Researcher: The surface this nanobody covers is a mostly helical patch, mixing hydrophobic side chains with arginines, on a PIN domain-containing protein from a Planctomycetota bacterium.

The target sequence is: MKPVLPDLDIWLKSFSRQDPDPLVVHGFKHGVERRQVFLFGLVRQALLARTRDDRQFARLTRVLSGFPDVTVLSHDHVRAAELVQMLRRQRRTVSPWQALLWAVAERSGGAIWSGERTWGPLAAAGCPVSSSPPG

The starting nanobody is: QVQLVESGGGLVQAGGSLRLSCAASGSIDGIVTMGWYRQAPGKERELVAAINVFFGDTYYADSVKGRFTISRDNAKNTVYLQMNSLKPEDTAVYYCAADELTRFYDYWGQGTQVTVSS

Computed backbone of the complex, before any changes:
């Protein structure tokens, strides 16, 4: 089963009920039921940092502990740096967040899931990312 | 299991105010959203307002924007709906609802009647 690595935007939409995107809601639920959804460490950090108080921080920590982390190796940082250089030569930008997530997805055979437009040029350059839910 | 207990409904004159409360108890760690739905006789249940319990983001139906305010007391695991400038069209049974990250609308209160007379 291929790992799915949703970026922050997908995680935030999965917590949203006020204007749900049915593709995201169903795709996220489906991915979780199949144990495909992995939580990237920077996404975990960003979600927790958004909480309003210590009680909610502790509670969200427990909720997110049910998701496996994306394993990051020192080689992934090296690969991420190579990706930054490659994209610079193509006159494309990539954030350190995106480069690291790309490196990990590439090594793990996983797919990044995001609807953010900044991933479009990266997909064109070979990044394993899609705006569509997995499966 | 999660239990939701509503209070604060009643009869009020048009232009008046009411405050609804919903207290959550039980296995509440997994709840991500709490909010209020309403159902008038012969109508479908509609989302009125919701709040994300972790991030505080709020949602309001267009029909209540500017008149209703949802808020949360994290220490009491309680959500409030302050309803101002009430209109007869706001008459409905108001239900507290909560859901978890992967489960949509898992938990419902018993409902509390709000009646707005002209």
């Amino acid at each position: 089963m291929k790992p799915v690595l949703p970026d922050l935007d997908i995680w935030l939409k999965s917590f949203s009920r006020q204007d749900p995107d049915p593709l995201v809601v169903h795709g996220f639920k489906h991915g979780v039921e199949r144990r495909q959804v992995f939580l990237f460490g920077l996404v975990r950090q960003a979600l927790l940092a958004r909480t309003r108080d210590d009680r909610q921080f502790a509670r969200l920590t427990r909720v997110l502990s049910g998701f496996p982390d994306v394993t990051v190796l020192s080689h992934d940082h090296v690969r991420a740096a190579e990706l930054v250089q490659m994209l610079r030569r193509q006159r494309r930008t990539v954030s350190p967040w995106q480069a690291l997530l790309w490196a990990v997805a590439e090594r793990s055979g996983g797919a990044i899931w995001s609807g953010e437009r900044t991933w479009g040029p990266l997909a064109a350059a070979g990044c394993p990312v899609s705006s569509s839910p997995p499966g | 299991q999660v239990q939701l207990v509503e209070s604060g409904g009643g009869l009020v004159q048009a232009g008046g105010s009411l405050r609804l409360s919903c207290a959550a108890s039980g296995s509440i760690d997994g709840i991500v959203t709490m909010g209020w739905y309403r159902q008038a006789p012969g109508k479908e249940r509609e989302l009125v307002a919701a709040i994300n319990v972790f991030f505080g983001d709020t949602y309001y139906a267009d029909s209540v924007k500017g008149r209703f305010t949802i808020s949360r007391d994290n220490a009491k695991n309680t959500v409030y709906l302050q309803m101002n400038s009430l209109k007869p069209e706001d008459t409905a049974v108001y239900y507290c609802a909560a859901d978890e990250l992967t489960r949509f609308y898992d938990y419902w209160g018993q409902g509390t009647q709000v009646t707005v007379s002209s």

Modeller: Numbering is sequential along each chain, with no antibody scheme. However plausible they look, the structures and binding effects are all computed, not measured. Each candidate is built on and compared with the incumbent, the best design so far.

Researcher: How do D29E, F55L and E100G together affect binding?

Modeller: Predicted strength falls sharply, and no reliable pose emerges. In the incumbent, CDR1 Asp29 forms salt bridges with target Arg59 and Arg62, CDR2 Phe55 nestles among target Leu12, Phe15, Leu47 and Leu60, and CDR3 Glu100's backbone bonds to target Arg17. Any of these replacements could be responsible.

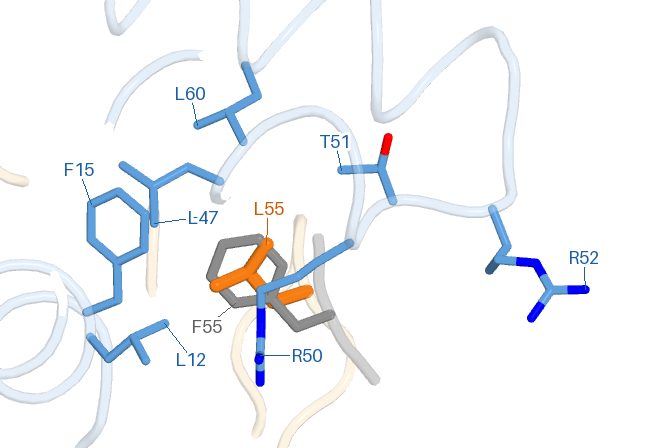
F55L near target Phe15, Leu47 and Leu60, with the old side chain gray, the new orange and target residues blue. Dashes in these pictures mark polar contacts in a single prediction; some don't hold up in repeat predictions, and the text doesn't count them.

Researcher: Does F54Y with L101V reduce affinity?

Modeller: Yes, greatly, in the prediction, and the pose becomes uncertain. Binder Phe54 lies against target Phe15, Arg59 and Leu60, and binder Leu101 against target Phe15, Phe28 and Phe67. An added hydroxyl or a shorter side chain may fit these greasy surfaces poorly.

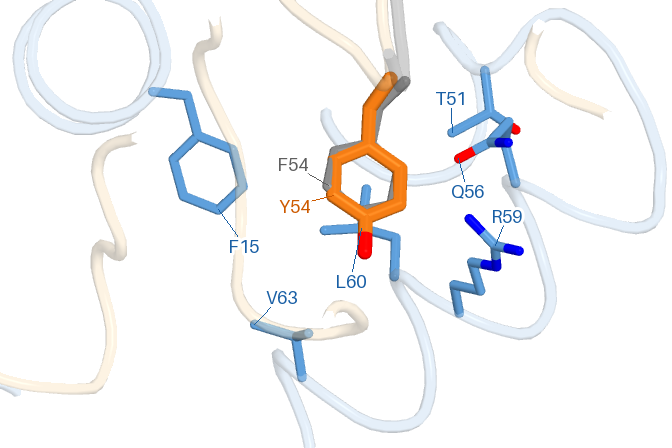
F54Y beside target Phe15, Arg59 and Leu60.

Researcher: What is the expected outcome of V53S, F55L and F104E?

Modeller: Probably much weaker binding, with no dependable pose. Binder Val53 only grazes target Gln56, but the other replacements remove rings, including CDR3 Phe104, which rests on target Arg17, Pro20 and Val25. Lost hydrophobic contact is a plausible cause.

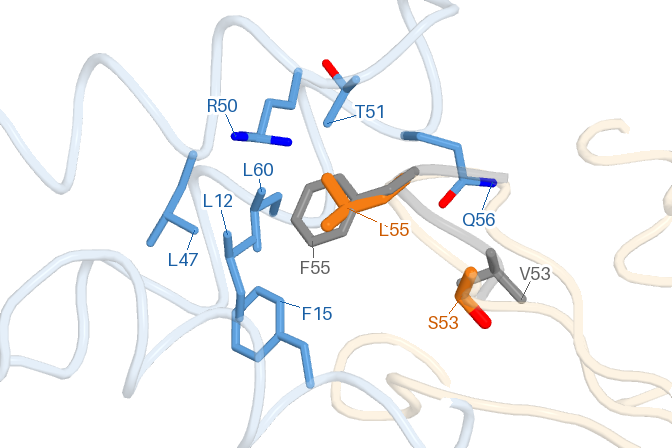
F55L and V53S near target Phe15, Leu47, Gln56 and Leu60.

Researcher: Gain, loss or no change from D99F with Y105M?

Modeller: Essentially no predicted change, so the incumbent stays. In CDR3, Phe99 still touches target Arg17 but lacks the aspartate's salt bridge, and Met105 gives up a marginal contact there. Some hydrogen bonds disappear while binder Phe104 gains target Phe28 and Lys29, perhaps compensating.

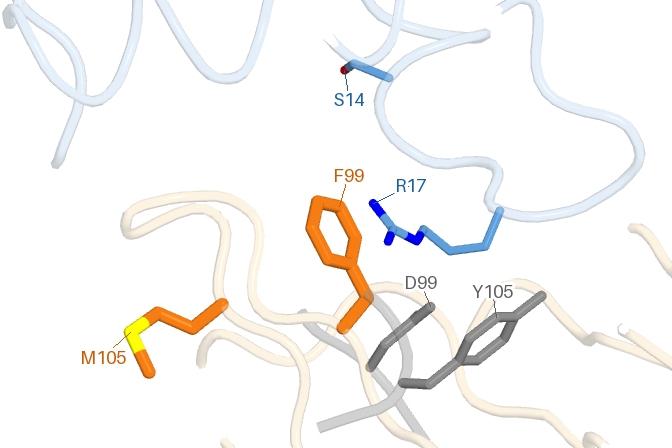
D99F and Y105M near target Ser14 and Arg17.

Researcher: I only have budget for improvements. Does F55Q qualify?

Modeller: It doesn't; predicted binding drops steeply, without a trustworthy pose. This lone replacement shows that binder Phe55 matters. Polar glutamine presumably cannot substitute for a ring among the target's leucines and Phe15.

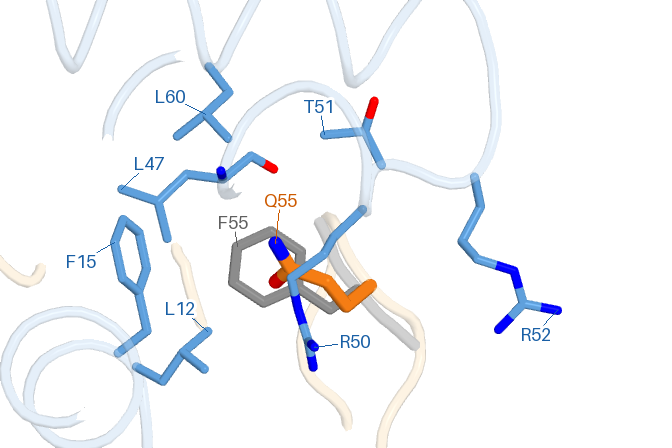
F55Q, laid onto the incumbent's pose, among target Leu12, Phe15, Leu47 and Leu60.

Researcher: Do G30L, Y59L and E100Y leave affinity intact?

Modeller: No, computed affinity drops far, and the placement is unresolved. Binder Gly30 skims target Val63, binder Tyr59 leans on target Gln18, and binder Glu100 bonds through its backbone. Crowding or altered loop shape is possible, but the contacts don't single out a cause.

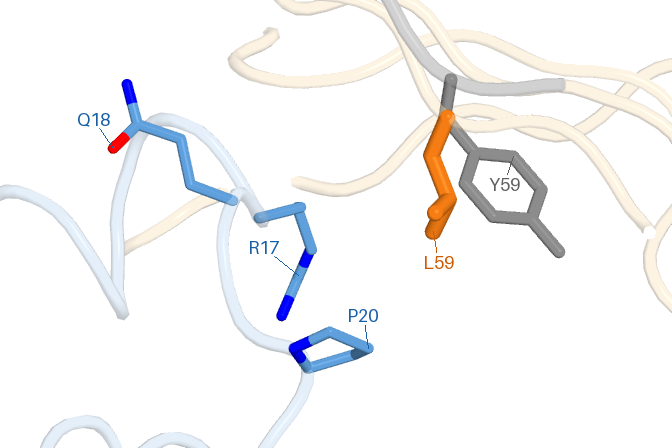
Y59L near target Arg17, Gln18 and Pro20.

Researcher: What is the impact of V53I?

Modeller: Predicted strength is about the same, and the incumbent stays. The binder's valine brushes target Gln56, and isoleucine also brushes target Arg59. The extra carbon apparently buries too little to matter.

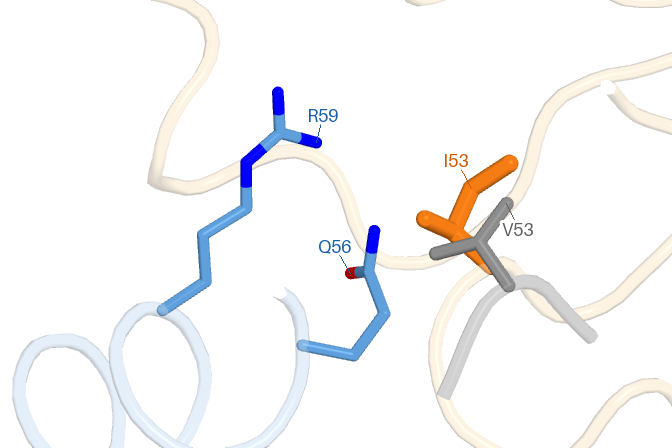
V53I beside target Gln56 and Arg59.

Researcher: Does D29W with F55I reduce affinity?

Modeller: Yes, the prediction is far weaker and gives no credible pose. Tryptophan cannot make binder Asp29's salt bridges, and isoleucine lacks Phe55's flat ring. Either loss could matter.

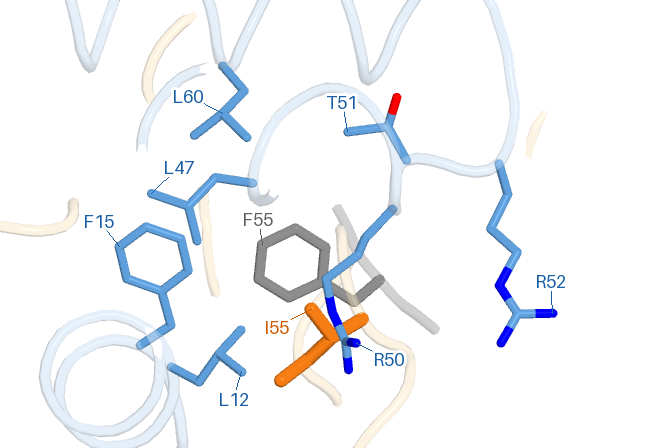
F55I among target Leu12, Phe15, Leu47 and Leu60.

Researcher: What should I expect from N52A?

Modeller: Probably improved binding, and this becomes the incumbent. CDR2 Asn52 hydrogen-bonds to the backbone of target Phe15, whereas alanine hardly touches it. However, binder Asp57 gains a hydrogen bond to target Ser16, and the backbones of binder Asp29 and Ile31 bond to target Arg59. The smaller residue may let the loops settle better.

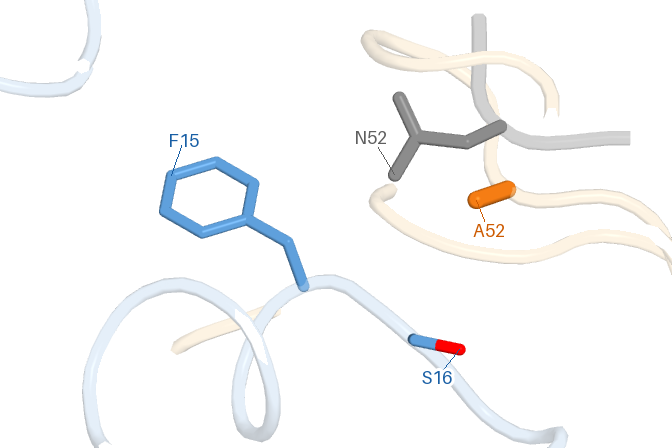
N52A beside target Phe15 and Ser16.

Researcher: Gain, loss or no change from V32H, D99Q and L101Y?

Modeller: A large predicted loss, with no settled pose. Binder Val32 and Leu101 both touch target Phe15, where larger, more polar rings may not fit. Glutamine also forfeits binder Asp99's salt bridges, now with target Arg17 and Lys29.

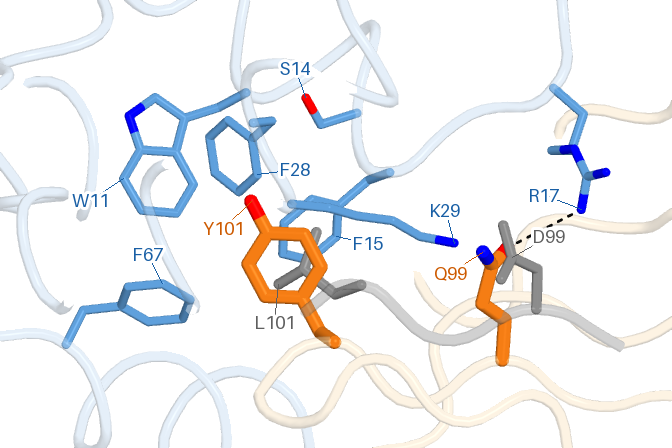
L101Y and D99Q near target Phe15, Arg17, Phe28 and Lys29.

Researcher: Does T33R with D99L earn a place in my budget?

Modeller: It doesn't; modelled binding goes far down, and the pose is unreliable. Binder Thr33 sits against target Arg17, so arginine there could bring repulsion just as leucine removes a neighbouring negative charge. Their effects can't be separated here.

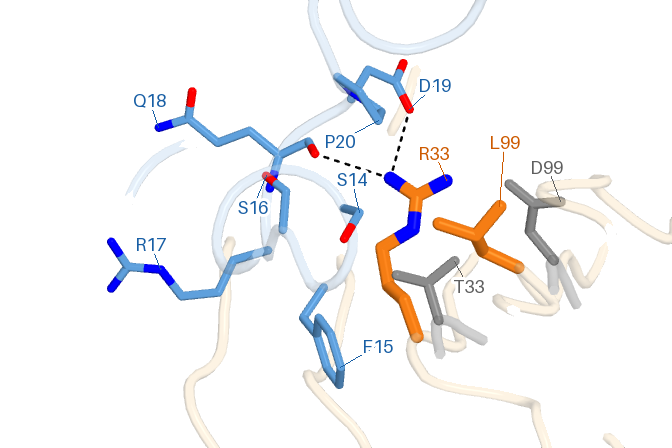
T33R and D99L near target Phe15, Arg17 and Gln18.

Researcher: Do T33D and A52N leave affinity intact?

Modeller: No, predicted affinity drops. Binder Asp33 adds a hydrogen bond to target Gln18, and Asn52 recovers its bond to target Phe15. But binder Asp57 loses target Ser16, and binder Asp99 loses target Lys29. Undoing the helpful alanine may explain part of the decline.

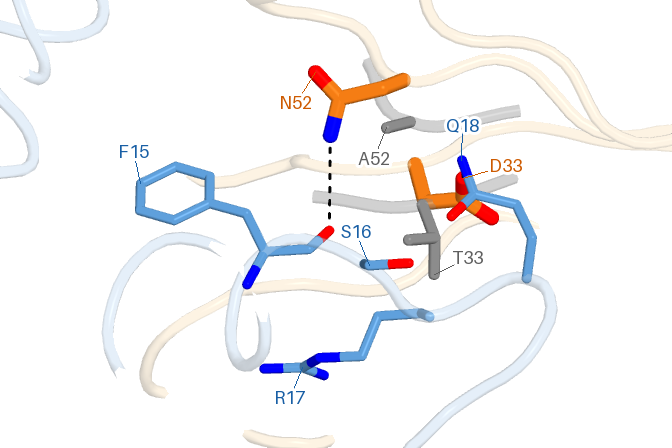
T33D and A52N beside target Phe15, Ser16, Arg17 and Gln18.

Researcher: How do I31Y, F54Y and F104I affect binding?

Modeller: Predicted strength decreases greatly. Binder Tyr31 loses the isoleucine's backbone bond to target Arg59. Binder Phe104, which in this incumbent spans target His26, Lys29, His30 and Glu33, becomes an isoleucine retaining just Lys29. Tyr54 keeps the phenylalanine's partners, so the visible damage lies elsewhere, though its hydroxyl may still cost something.

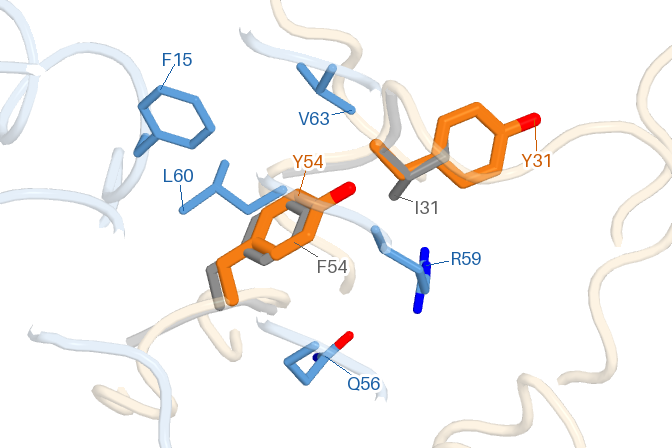
F54Y and I31Y near target Phe15, Gln56, Arg59 and Leu60.

Researcher: Do D99L, R103S and F104Y reduce affinity?

Modeller: Yes, they are predicted to. Binder Tyr104 gains hydrogen bonds to target His26, but Leu99 makes no salt bridges, and Ser103 loses the arginine's backbone bond to target Lys29. Binder Glu100 also lets go of Lys29, so a looser hold there may outweigh the gain.

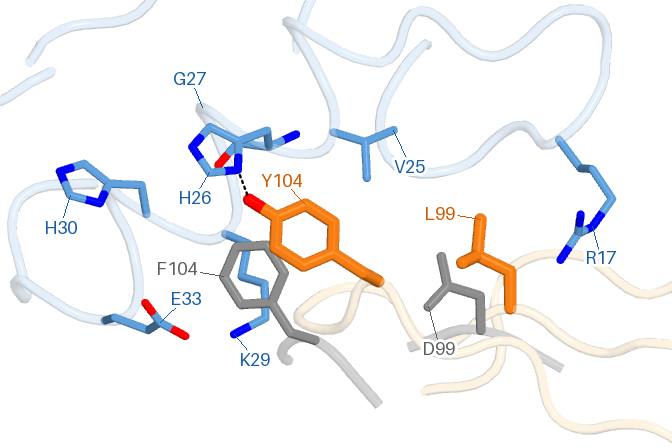
F104Y and D99L near target Arg17, His26 and Lys29.

Researcher: What is the expected outcome of V53T, T102L and F104Y?

Modeller: Probably stronger binding, and all three enter the incumbent. Binder Thr53 hydrogen-bonds to target Arg59, where valine's backbone bonded to Gln56. Binder Leu102 keeps target Val32 but leaves Phe67, and Tyr104 rests on target Lys29 while bonding to the backbone of His30. The new hydroxyls may help, but no replacement can claim the credit alone.

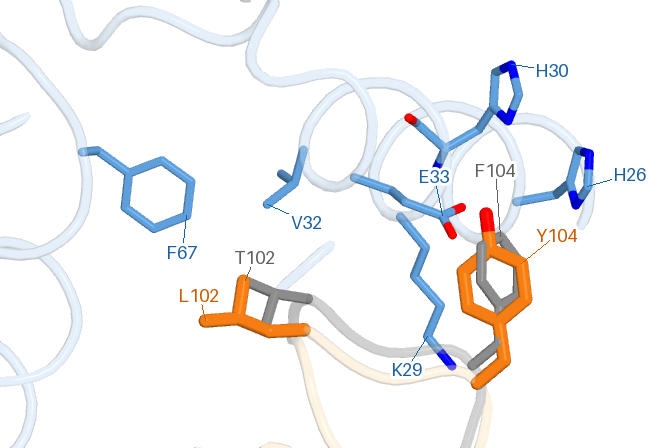
F104Y and T102L near target Lys29, His30, Val32 and Phe67.

Researcher: Gain, loss or no change from L101M?

Modeller: A large computed loss, so the incumbent stays. The binder's methionine keeps target Phe15, Phe28 and Phe67, but loses leucine's contact with target Ser14 and its backbone bond to Arg17. In these surroundings, the flexible side chain may anchor CDR3 less well.

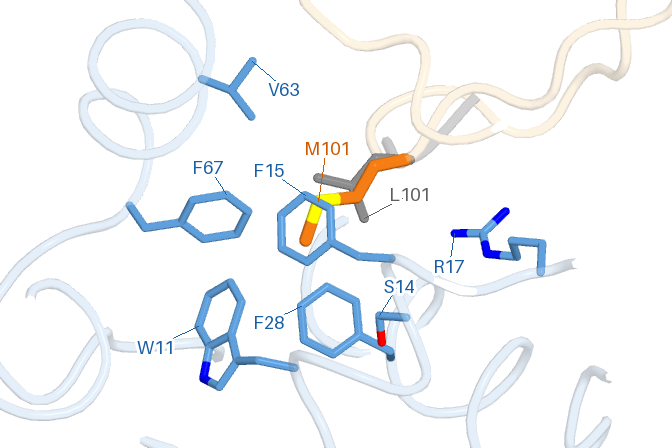
L101M among target Ser14, Phe15, Arg17, Phe28 and Phe67.

Researcher: Does D99L with L101M qualify for my budget?

Modeller: It qualifies; predicted binding goes up, making this the incumbent. Binder Leu99 trades salt bridges for packing against target Phe15 and Arg17, while Met101 leaves target Phe67 and reaches Trp11. Only D99L separates this from the previous candidate, so it rescues the methionine, perhaps by completing a hydrophobic cluster. Yet D99L also appears in weaker candidates, so context seems to matter.

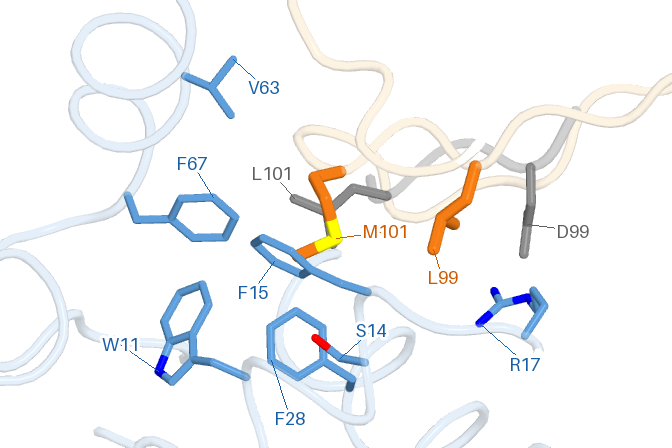
L101M and D99L near target Trp11, Phe15, Arg17 and Phe28.

Researcher: Does F55Y leave affinity intact?

Modeller: No, expected affinity plunges, and no convincing pose remains. Binder Phe55 sits against target Phe15, Leu47, Arg50, Thr51 and Leu60. Tyrosine adds only a hydroxyl, suggesting a pocket with little tolerance for extra size or polarity.

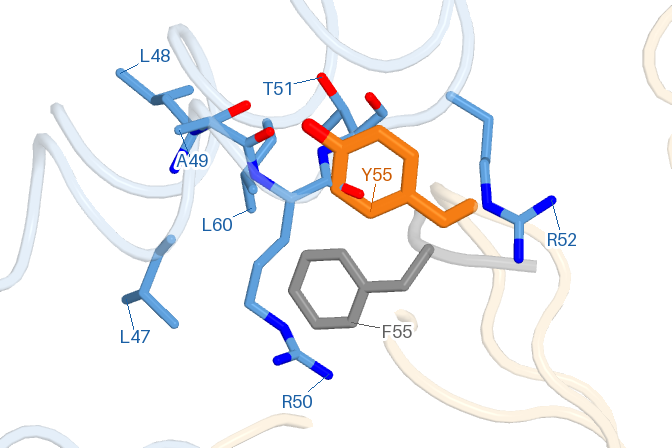
F55Y, laid onto the incumbent's pose, near target Leu47, Arg50, Thr51 and Leu60.

Researcher: Which design is best overall?

Modeller: The one carrying N52A, V53T, D99L, L101M, T102L and F104Y. It is predicted to bind far better than the start, with a confidently modelled interface.

Its sequence is: QVQLVESGGGLVQAGGSLRLSCAASGSIDGIVTMGWYRQAPGKERELVAAIATFFGDTYYADSVKGRFTISRDNAKNTVYLQMNSLKPEDTAVYYCAALEMLRYYDYWGQGTQVTVSS

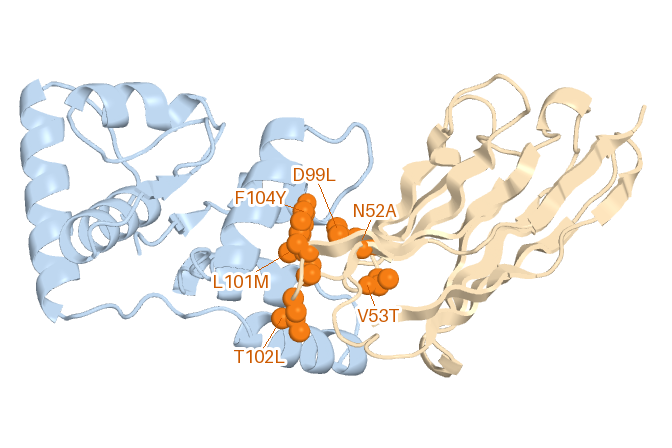
The final complex, target pale blue and binder pale orange, with side chains that differ from the start as orange spheres.

Researcher: What does this target want from a binder?

Modeller: The predictions favor hydrophobic cover around target Phe15, supplied by binder Val32, Phe55, Leu99 and Met101. Phe55 has the clearest support, since every candidate replacing it fares far worse. Beside it, binder Phe54 covers target Leu60. In the final model, binder Leu102 meets target Val63, Gly66 and Phe67, while Tyr104 lies against target Val25, Phe28 and Val32 and hydrogen-bonds to Ser14 and Arg17.

Around that core, they favor acidic partners for the target's arginines: binder Asp29 for Arg62, Asp57 for Arg50 and Arg52, and Asp106 for Arg17. Small alanine suits binder position 52.

They argue against polar side chains at binder position 55 and against Met101 without Leu99. More tentatively, since these come with other replacements, avoid tyrosine at 54, losing the ring at 104, and positive charge facing target Arg17.